Side-chain swaps in a minibinder against a bacterial FCP1 homology domain-containing protein

This site on a bacterial FCP1 homology domain-containing protein mixes acidic, neutral polar and hydrophobic residues across helices and loops. A binder, here one of 66 residues, has to fit that surface while repaying the cost of stripping water from its polar groups. All structures are computed, and every binding outcome is inferred from them rather than measured.

Target sequence: MTELVLSCLPKTWLIDIDGVILKHNGHQQNDEVLLPGVEEFWQQISKQDFVILLTARTEDLRDTTLFLLDQHNLRYNIAIFGVPTGERICINDKKPSGLLTSYAINLLRDGGLNSLRIINNPNM

Starting binder: RRRLSEEELRELFRMYRDAERNGASDAEEREFLRLARRLARRLGRPSRPFRRFVRRARRFFRRRRR

In silico complex, binder last:
Amino acid sequence: MTELVLSCLPKTWLIDIDGVILKHNGHQQNDEVLLPGVEEFWQQISKQDFVILLTARTEDLRDTTLFLLDQHNLRYNIAIFGVPTGERICINDKKPSGLLTSYAINLLRDGGLNSLRIINNPNM
Amino acid sequence: RRRLSEEELRELFRMYRDAERNGASDAEEREFLRLARRLARRLGRPSRPFRRFVRRARRFFRRRRR
Repeated sequence: MTELVLSCLPKTWLIDIDGVILKHNGHQQNDEVLLPGVEEFWQQISKQDFVILLTARTEDLRDTTLFLLDQHNLRYNIAIFGVPTGERICINDKKPSGLLTSYAINLLRDGGLNSLRIINNPNM
Repeated sequence: RRRLSEEELRELFRMYRDAERNGASDAEEREFLRLARRLARRLGRPSRPFRRFVRRARRFFRRRRR
């Protein structure tokens, strides 16, 4: 169990599709479904939050992929297809208080999102 | 609110994937479109992603025609 303690401010989420939301290389199988805990995790995302999806899937897979997400009510603001397969790197400044403004979470591939819990601390 | 059941999704994707792998006949294309139209009617107001998927699939079936 990984607990992520965050402020109550509106957030920007960067979420990989393959291996996180959908099984890695699952588009090559006949039965592509959401990984465990994804719908529950999305319930923790505020409507005020901005959601960016990333995937190495090519554009020819865009419509099938996004249709699947739509059928499970996984809202997003932007979906970026065709990104390189290497690392995802986020570079932010700290707040003057020392509080972090960026987090990097590395999940077990295809393990889903049940291992990740969000805790919103109103005093941050 | 209104969404396809897991079974309905699997049926649509199975037909699409079969066409991708093996090509499709005119009859198979008509069967897919018939199913898509029936599901759209059940949904009432199909979402933009649903409509884009169907439009993409139609072009895909034309391209994969045997």

Each mutant is built on and compared with the template, the best design so far. The first template is the starting binder, which has no reliably predicted placement on the target. Swaps always refer to binder residues.

1. The verdict on Leu12→Gly is reduced predicted binding. Glycine removes a hydrophobic side chain from helix 1 and tends to loosen helices, but neither design docks convincingly, so contacts cannot confirm that explanation.

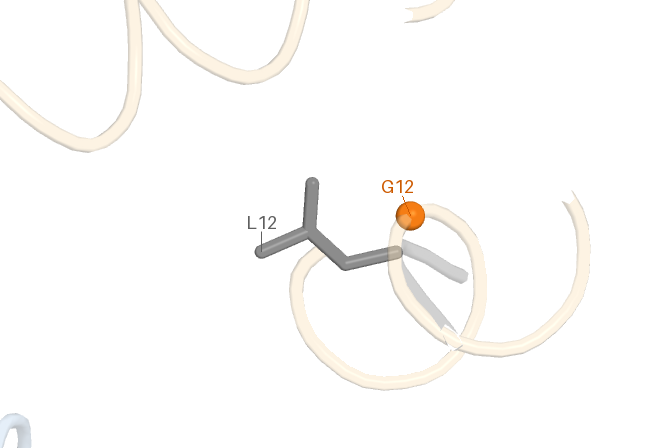
Leu12→Gly in superposed binders, with the old side chain gray and the new orange; target residues, blue elsewhere, are too distant to draw. These views use one predicted model apiece and draw its polar contacts as dashes; the description keeps to bonds found in a majority of the models.

2. The mutant carrying Leu4→Arg, Leu9→Phe, Arg10→Trp and Phe13→Tyr registers a fall in predicted affinity. A charge in the N-terminal loop and new aromatic groups on helix 1 leave the binding mode unresolved.

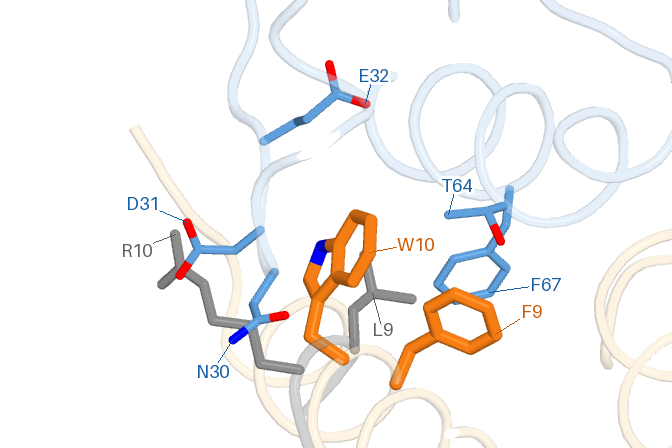
Arg10→Trp and Leu9→Phe in superposed binders, with target Asn30, Asp31, Glu32, Thr64 and Phe67.

3. With the template as the baseline, Arg10→Leu, Tyr16→Phe and Arg56→Leu lower predicted affinity. Helices 1 and 3 become more hydrophobic, yet no dependable interface appears.

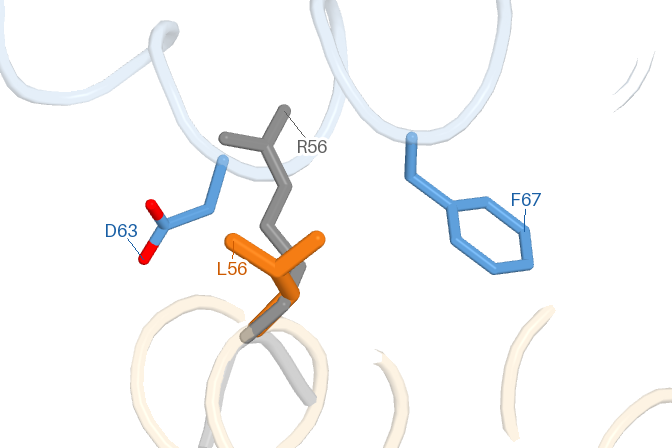
Arg56→Leu in superposed binders, with target Asp63 and Phe67.

4. For Arg17→His with Phe53→Gln, the verdict is weaker modelled binding. Helix 1 gives up a charge and helix 3 an aromatic ring, and the placement is too uncertain to say which matters.

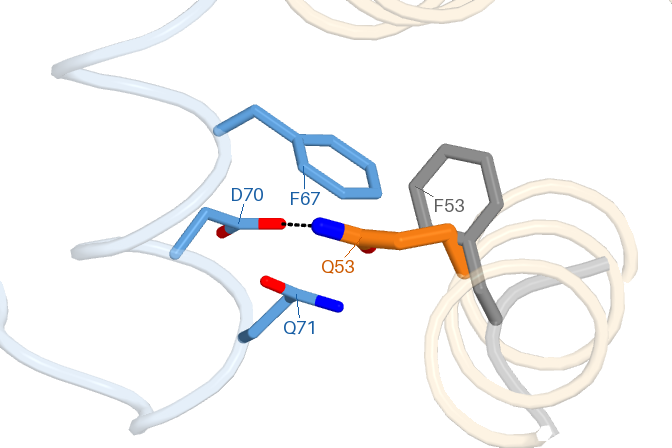
Phe53→Gln in superposed binders, with target Phe67, Asp70 and Gln71.

5. Leu4→Ser, Glu6→His, Phe13→Tyr and Arg56→Tyr send computed affinity down. The swaps span the N-terminal loop and helices 1 and 3, with no trustworthy contacts to explain the loss.

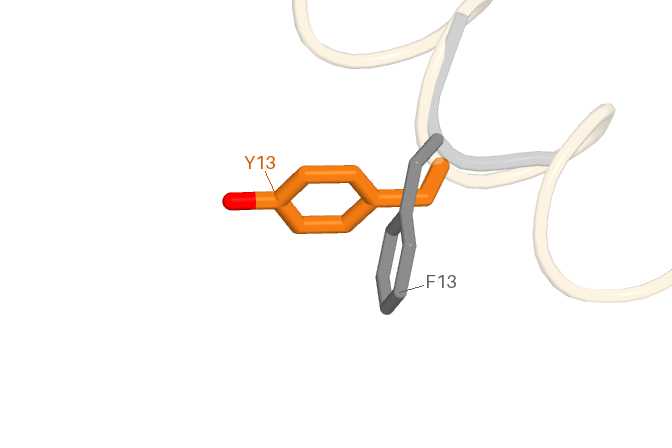
Phe13→Tyr in superposed binders, with no target residue near enough to draw.

6. Relative to the template, Phe13→Tyr with Ser47→Arg lowers expected affinity. A hydroxyl on helix 1 and a charge in the loop before helix 3 do not settle the docking. Tyr13 is never tested alone, so its own effect is unknown.

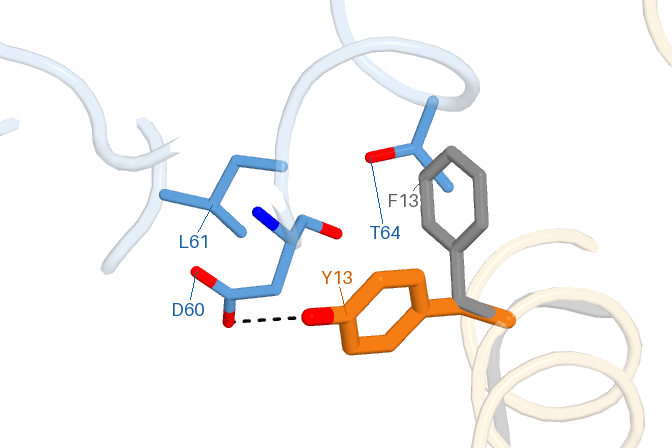
Phe13→Tyr in superposed binders, with target Asp60, Leu61 and Thr64.

7. The verdict on Glu6→Lys, Leu9→Arg, Pro49→Arg and Phe50→Asp is reduced predicted binding. Charges replace nonpolar residues in helices 1 and 3, which may disturb packing, although neither complex is reliable enough to show it.

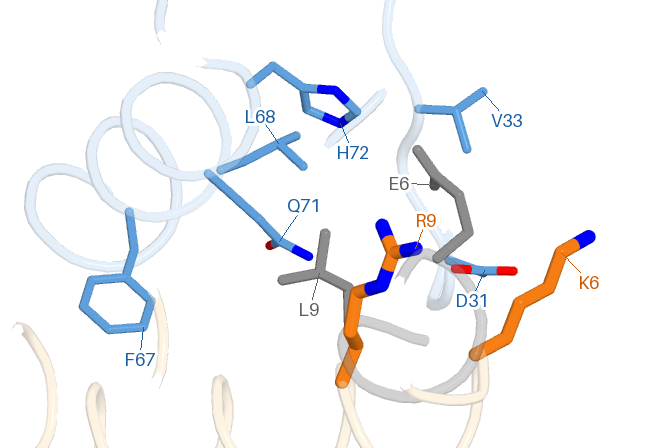
Leu9→Arg and Glu6→Lys, with target Asp31, Val33, Phe67, Leu68, Gln71 and His72.

8. The Leu4→Gln mutant shows a drop in modelled affinity. An amide replaces a hydrophobic loop side chain, again without a credible binding mode. The starting binder is still the template.

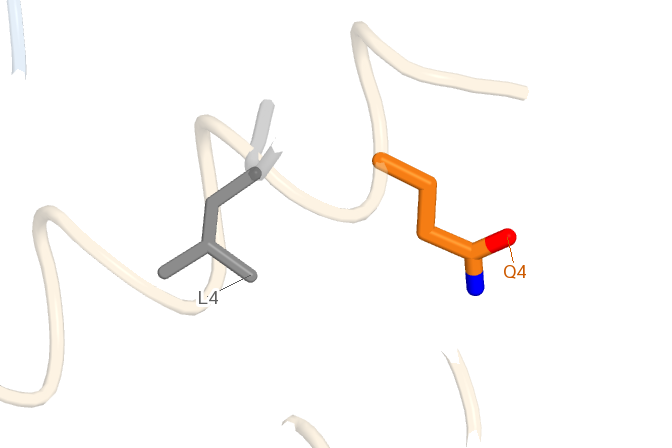
Leu4→Gln in superposed binders, with no target residue within drawing range.

9. Against the template, Leu9→Tyr greatly raises predicted affinity. The binder now takes a defined position, with Tyr9 on helix 1 resting against target Phe67, Leu68 and Gln71. Tyrosine plausibly suits this patch by offering a broad ring to its hydrophobic part and a hydroxyl to its polar edge. Phenylalanine brings no such gain in mutant 2, but the accompanying swaps prevent a clean test of the hydroxyl. This mutant becomes the template.

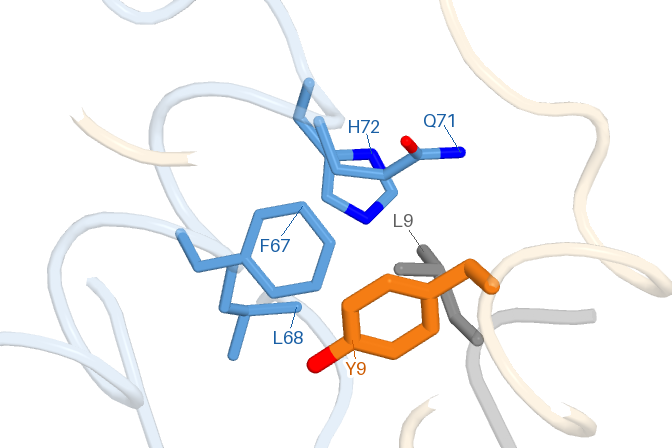
Leu9→Tyr, with target Phe67, Leu68, Gln71 and His72.

10. The verdict on Arg2→Pro with Arg56→Ser is improved predicted binding. On helix 3, Arg56 lies against target Asp60 and Asp63 and hydrogen-bonds to the Asp60 backbone, whereas serine meets only Asp63. Loop position 2 has no stable contact in either form. Serine may fit more easily, or proline may stiffen the loop, but the contacts do not explain the gain. Both swaps are carried forward.

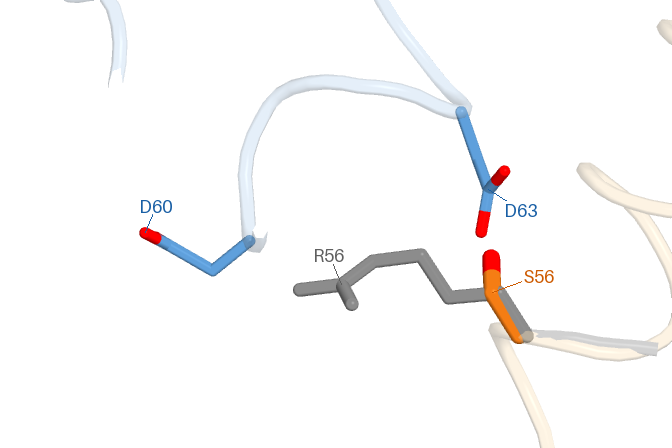
Arg56→Ser, with target Asp60 and Asp63.

11. For Arg10→Lys, computed affinity is essentially flat. The helix 1 arginine only grazes target Asp31, and lysine makes no lasting contact. Losing so marginal a contact while keeping the charge apparently costs little. The template retains arginine.

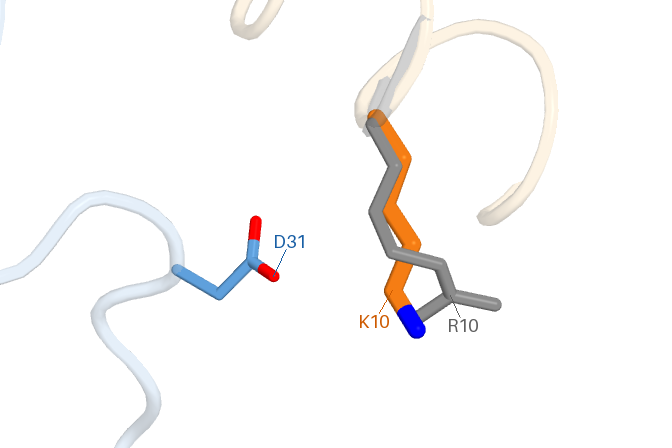
Arg10→Lys, with target Asp31.

12. Compared with the template, Glu6→Arg, Tyr9→Val, Phe13→Leu and Tyr16→His lower predicted affinity. All lie in helix 1. Val9 still meets target Phe67 and Gln71, and His16 still meets Thr64. Leu13 keeps Thr64 but exchanges Asn30 for Phe67, and position 6 brushes Val33 in place of Gln71 and His72. Elsewhere, binder Arg10 gains a salt bridge to target Asp31, binder Arg21 loses its hydrogen bond to Asn30, and binder Glu20 approaches the like-charged Asp60. That repulsion and valine's smaller surface are possible causes, neither isolated.

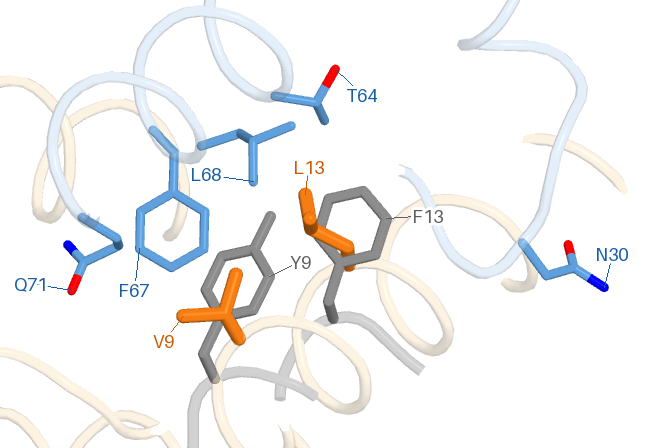
Tyr9→Val and Phe13→Leu, with target Asn30, Thr64, Phe67, Leu68 and Gln71.

13. The verdict on Leu12→Phe is sharply reduced predicted binding. Leucine only skims target Phe67, yet with phenylalanine the binder loses its defined placement. Since glycine is also unfavorable, this helix 1 position may need a medium-sized side chain to support the binder's own packing.

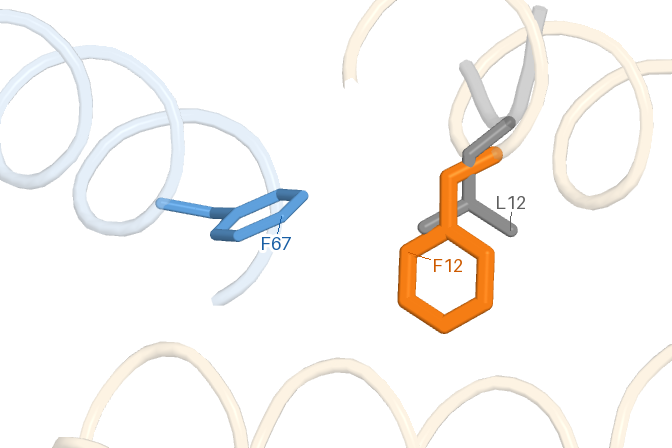
Leu12→Phe, with target Phe67.

14. Tyr9→Ile, Pro49→Asn and Phe53→Val send modelled affinity steeply down. In the template, Tyr9 covers target Phe67 and Gln71, while on helix 3 Pro49 meets target Asp70 and Phe53 meets Thr64 and Phe67. The mutant no longer docks reliably. Removing aromatic rings around Phe67 is a likely cause, though the swaps cannot be separated.

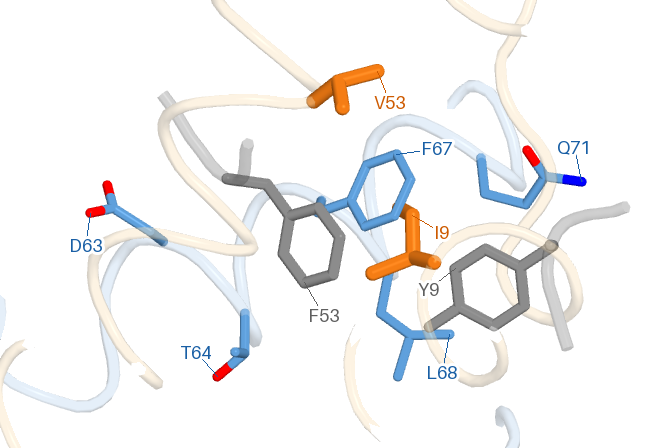
Tyr9→Ile and Phe53→Val overlaid on the template's pose, with target Asp63, Thr64, Phe67, Leu68 and Gln71.

15. With the template as the baseline, Arg1→Tyr and Ser5→Asn lower expected affinity. In the N-terminal loop, the salt bridge from Arg1 to target Asp70 gives way to glancing contact with Asp70 and Asn73, and position 5 loses its faint touch on Gln71. The missing charge pair seems the likelier explanation.

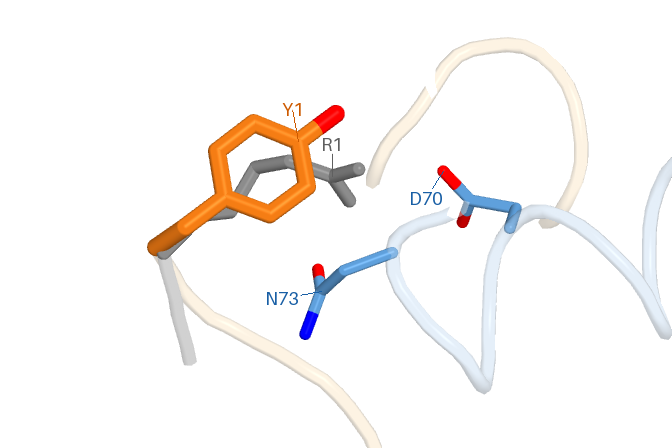
Arg1→Tyr, with target Asp70 and Asn73.

16. For Glu11→Arg, Phe13→Leu and Arg21→Lys, all in helix 1, the verdict is improved predicted binding. Position 13 keeps target Thr64 but leaves Asn30, position 21 loses its hydrogen bond to Asn30, and position 11 has no persistent contact before or after. Binder Ser56 gains a hydrogen bond to target Asp63. That bond, or a more positive charge near an acidic site, may outweigh the losses. All three swaps enter the template.

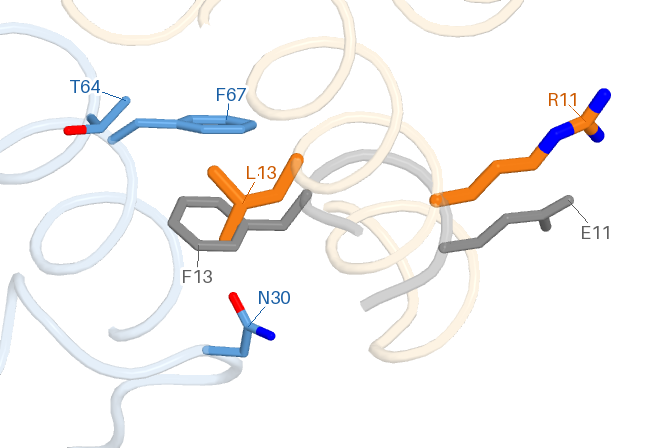
Phe13→Leu and Glu11→Arg, with target Asn30, Thr64 and Phe67.

17. The mutant with Leu12→Arg, Arg17→Glu and Phe50→Tyr registers a large fall in predicted affinity. Beforehand, Phe50 on helix 3 sits against target Phe67, Leu12 grazes that ring, and Arg17 brushes target Gln29 and Thr64. Afterward no dependable complex remains. Polar groups may be poorly tolerated around Phe67, and glutamate adds negative charge near an acidic surface.

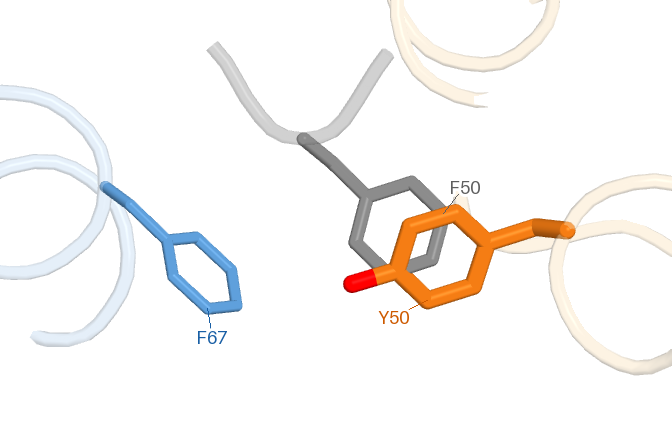
Phe50→Tyr overlaid on the template's pose, with target Phe67.

18. Relative to the template, Arg3→Lys, Ser5→Pro, Arg17→Ser and Glu20→Arg raise computed affinity. Where Arg3 hydrogen-bonds to the backbone of target Gln71, Lys3 lies along Asp70, Gln71 and Asn73, forming a salt bridge to Asp70 and a backbone-to-backbone hydrogen bond with Gln71. Pro5 gives up a faint Gln71 contact but may brace the loop. On helix 1, Ser17 trades light contacts for a hydrogen bond to target Asn30, and Arg20 just reaches Asp60. Binder Arg1 and Tyr9 gain hydrogen bonds to target Asn73 and His72, respectively, and binder Leu4 shifts from Phe67 to Gln71. A better-seated loop plausibly contributes, and the swaps are adopted together.

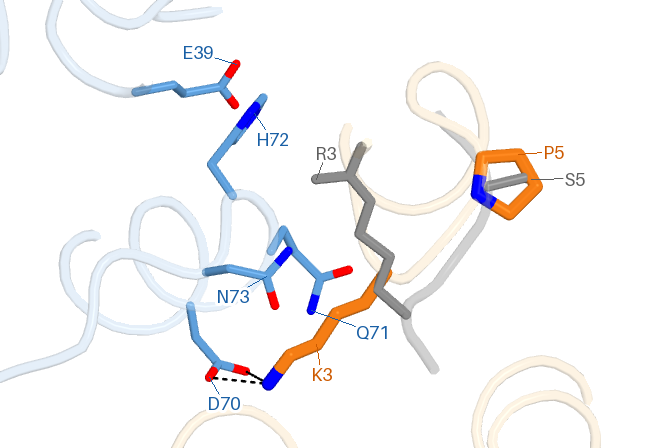
Arg3→Lys and Ser5→Pro, with target Glu39, Asp70, Gln71, His72 and Asn73.

19. The verdict on Lys3→His is greatly reduced predicted binding. Histidine stays against target Gln71 and Asn73 and hydrogen-bonds to Asn73, but the Asp70 salt bridge, the backbone pairing with Gln71 and binder Arg1's bond to Asn73 disappear. New contacts from binder Leu13, Asp18 and Lys21 to target Leu68, Asn30 and Gln28, respectively, do not compensate. A shorter, mostly neutral side chain apparently cannot anchor the loop as lysine does.

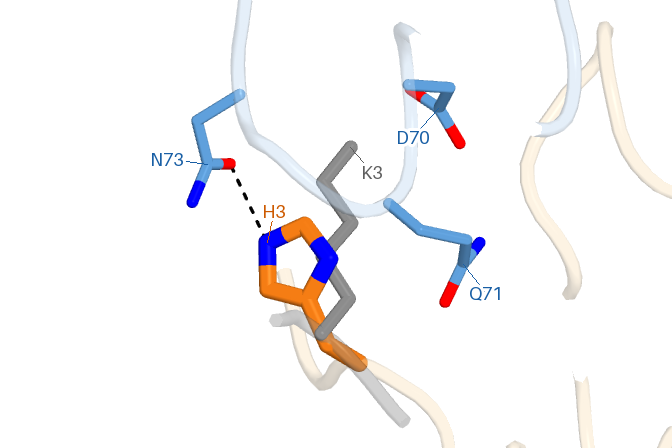
Lys3→His, with target Asp70, Gln71 and Asn73.

The best design is mutant 18, which also inherits the swaps of mutants 9, 10 and 16. Its interface is confidently modelled, and its predicted binding far exceeds that of the start.

Final binder: RPKLPEEEYRRLLRMYSDARKNGASDAEEREFLRLARRLARRLGRPSRPFRRFVRSARRFFRRRRR

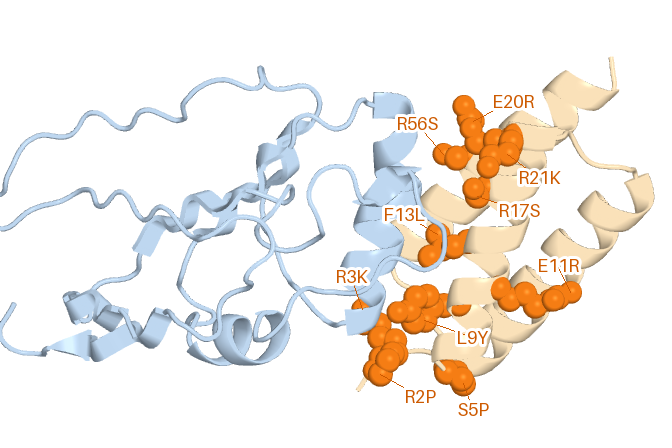
The final complex, with the target pale blue, the binder pale orange and side chains that differ from the start as orange spheres.

The predictions favor a hydrophobic cluster around target Phe67, supplied by binder Tyr9, Leu13, Phe50 and Phe53, with Tyr16 against neighboring target Thr64. Tyrosine at position 9 has the clearest support, as its introduction alone yields a defined complex.

Around that cluster they favor positive side chains facing the target's acids: Lys3 to Asp70, Arg14 to Asp31 and Arg52 to Asp63, although only position 3 is tested directly. Small hydrogen-bonding residues complete the rim, with binder Ser17, Ser47 and Ser56 meeting target Asn30, Asp70 and Asp63, while the N-terminal backbone bonds to target Gln71 and Asn73.

They disfavor histidine at position 3 and either glycine or phenylalanine in place of Leu12. On the weaker evidence of combined swaps, they also disfavor shrinking the rings at positions 9 and 53, adding polar groups at 12 and 50, and removing the charge at position 1.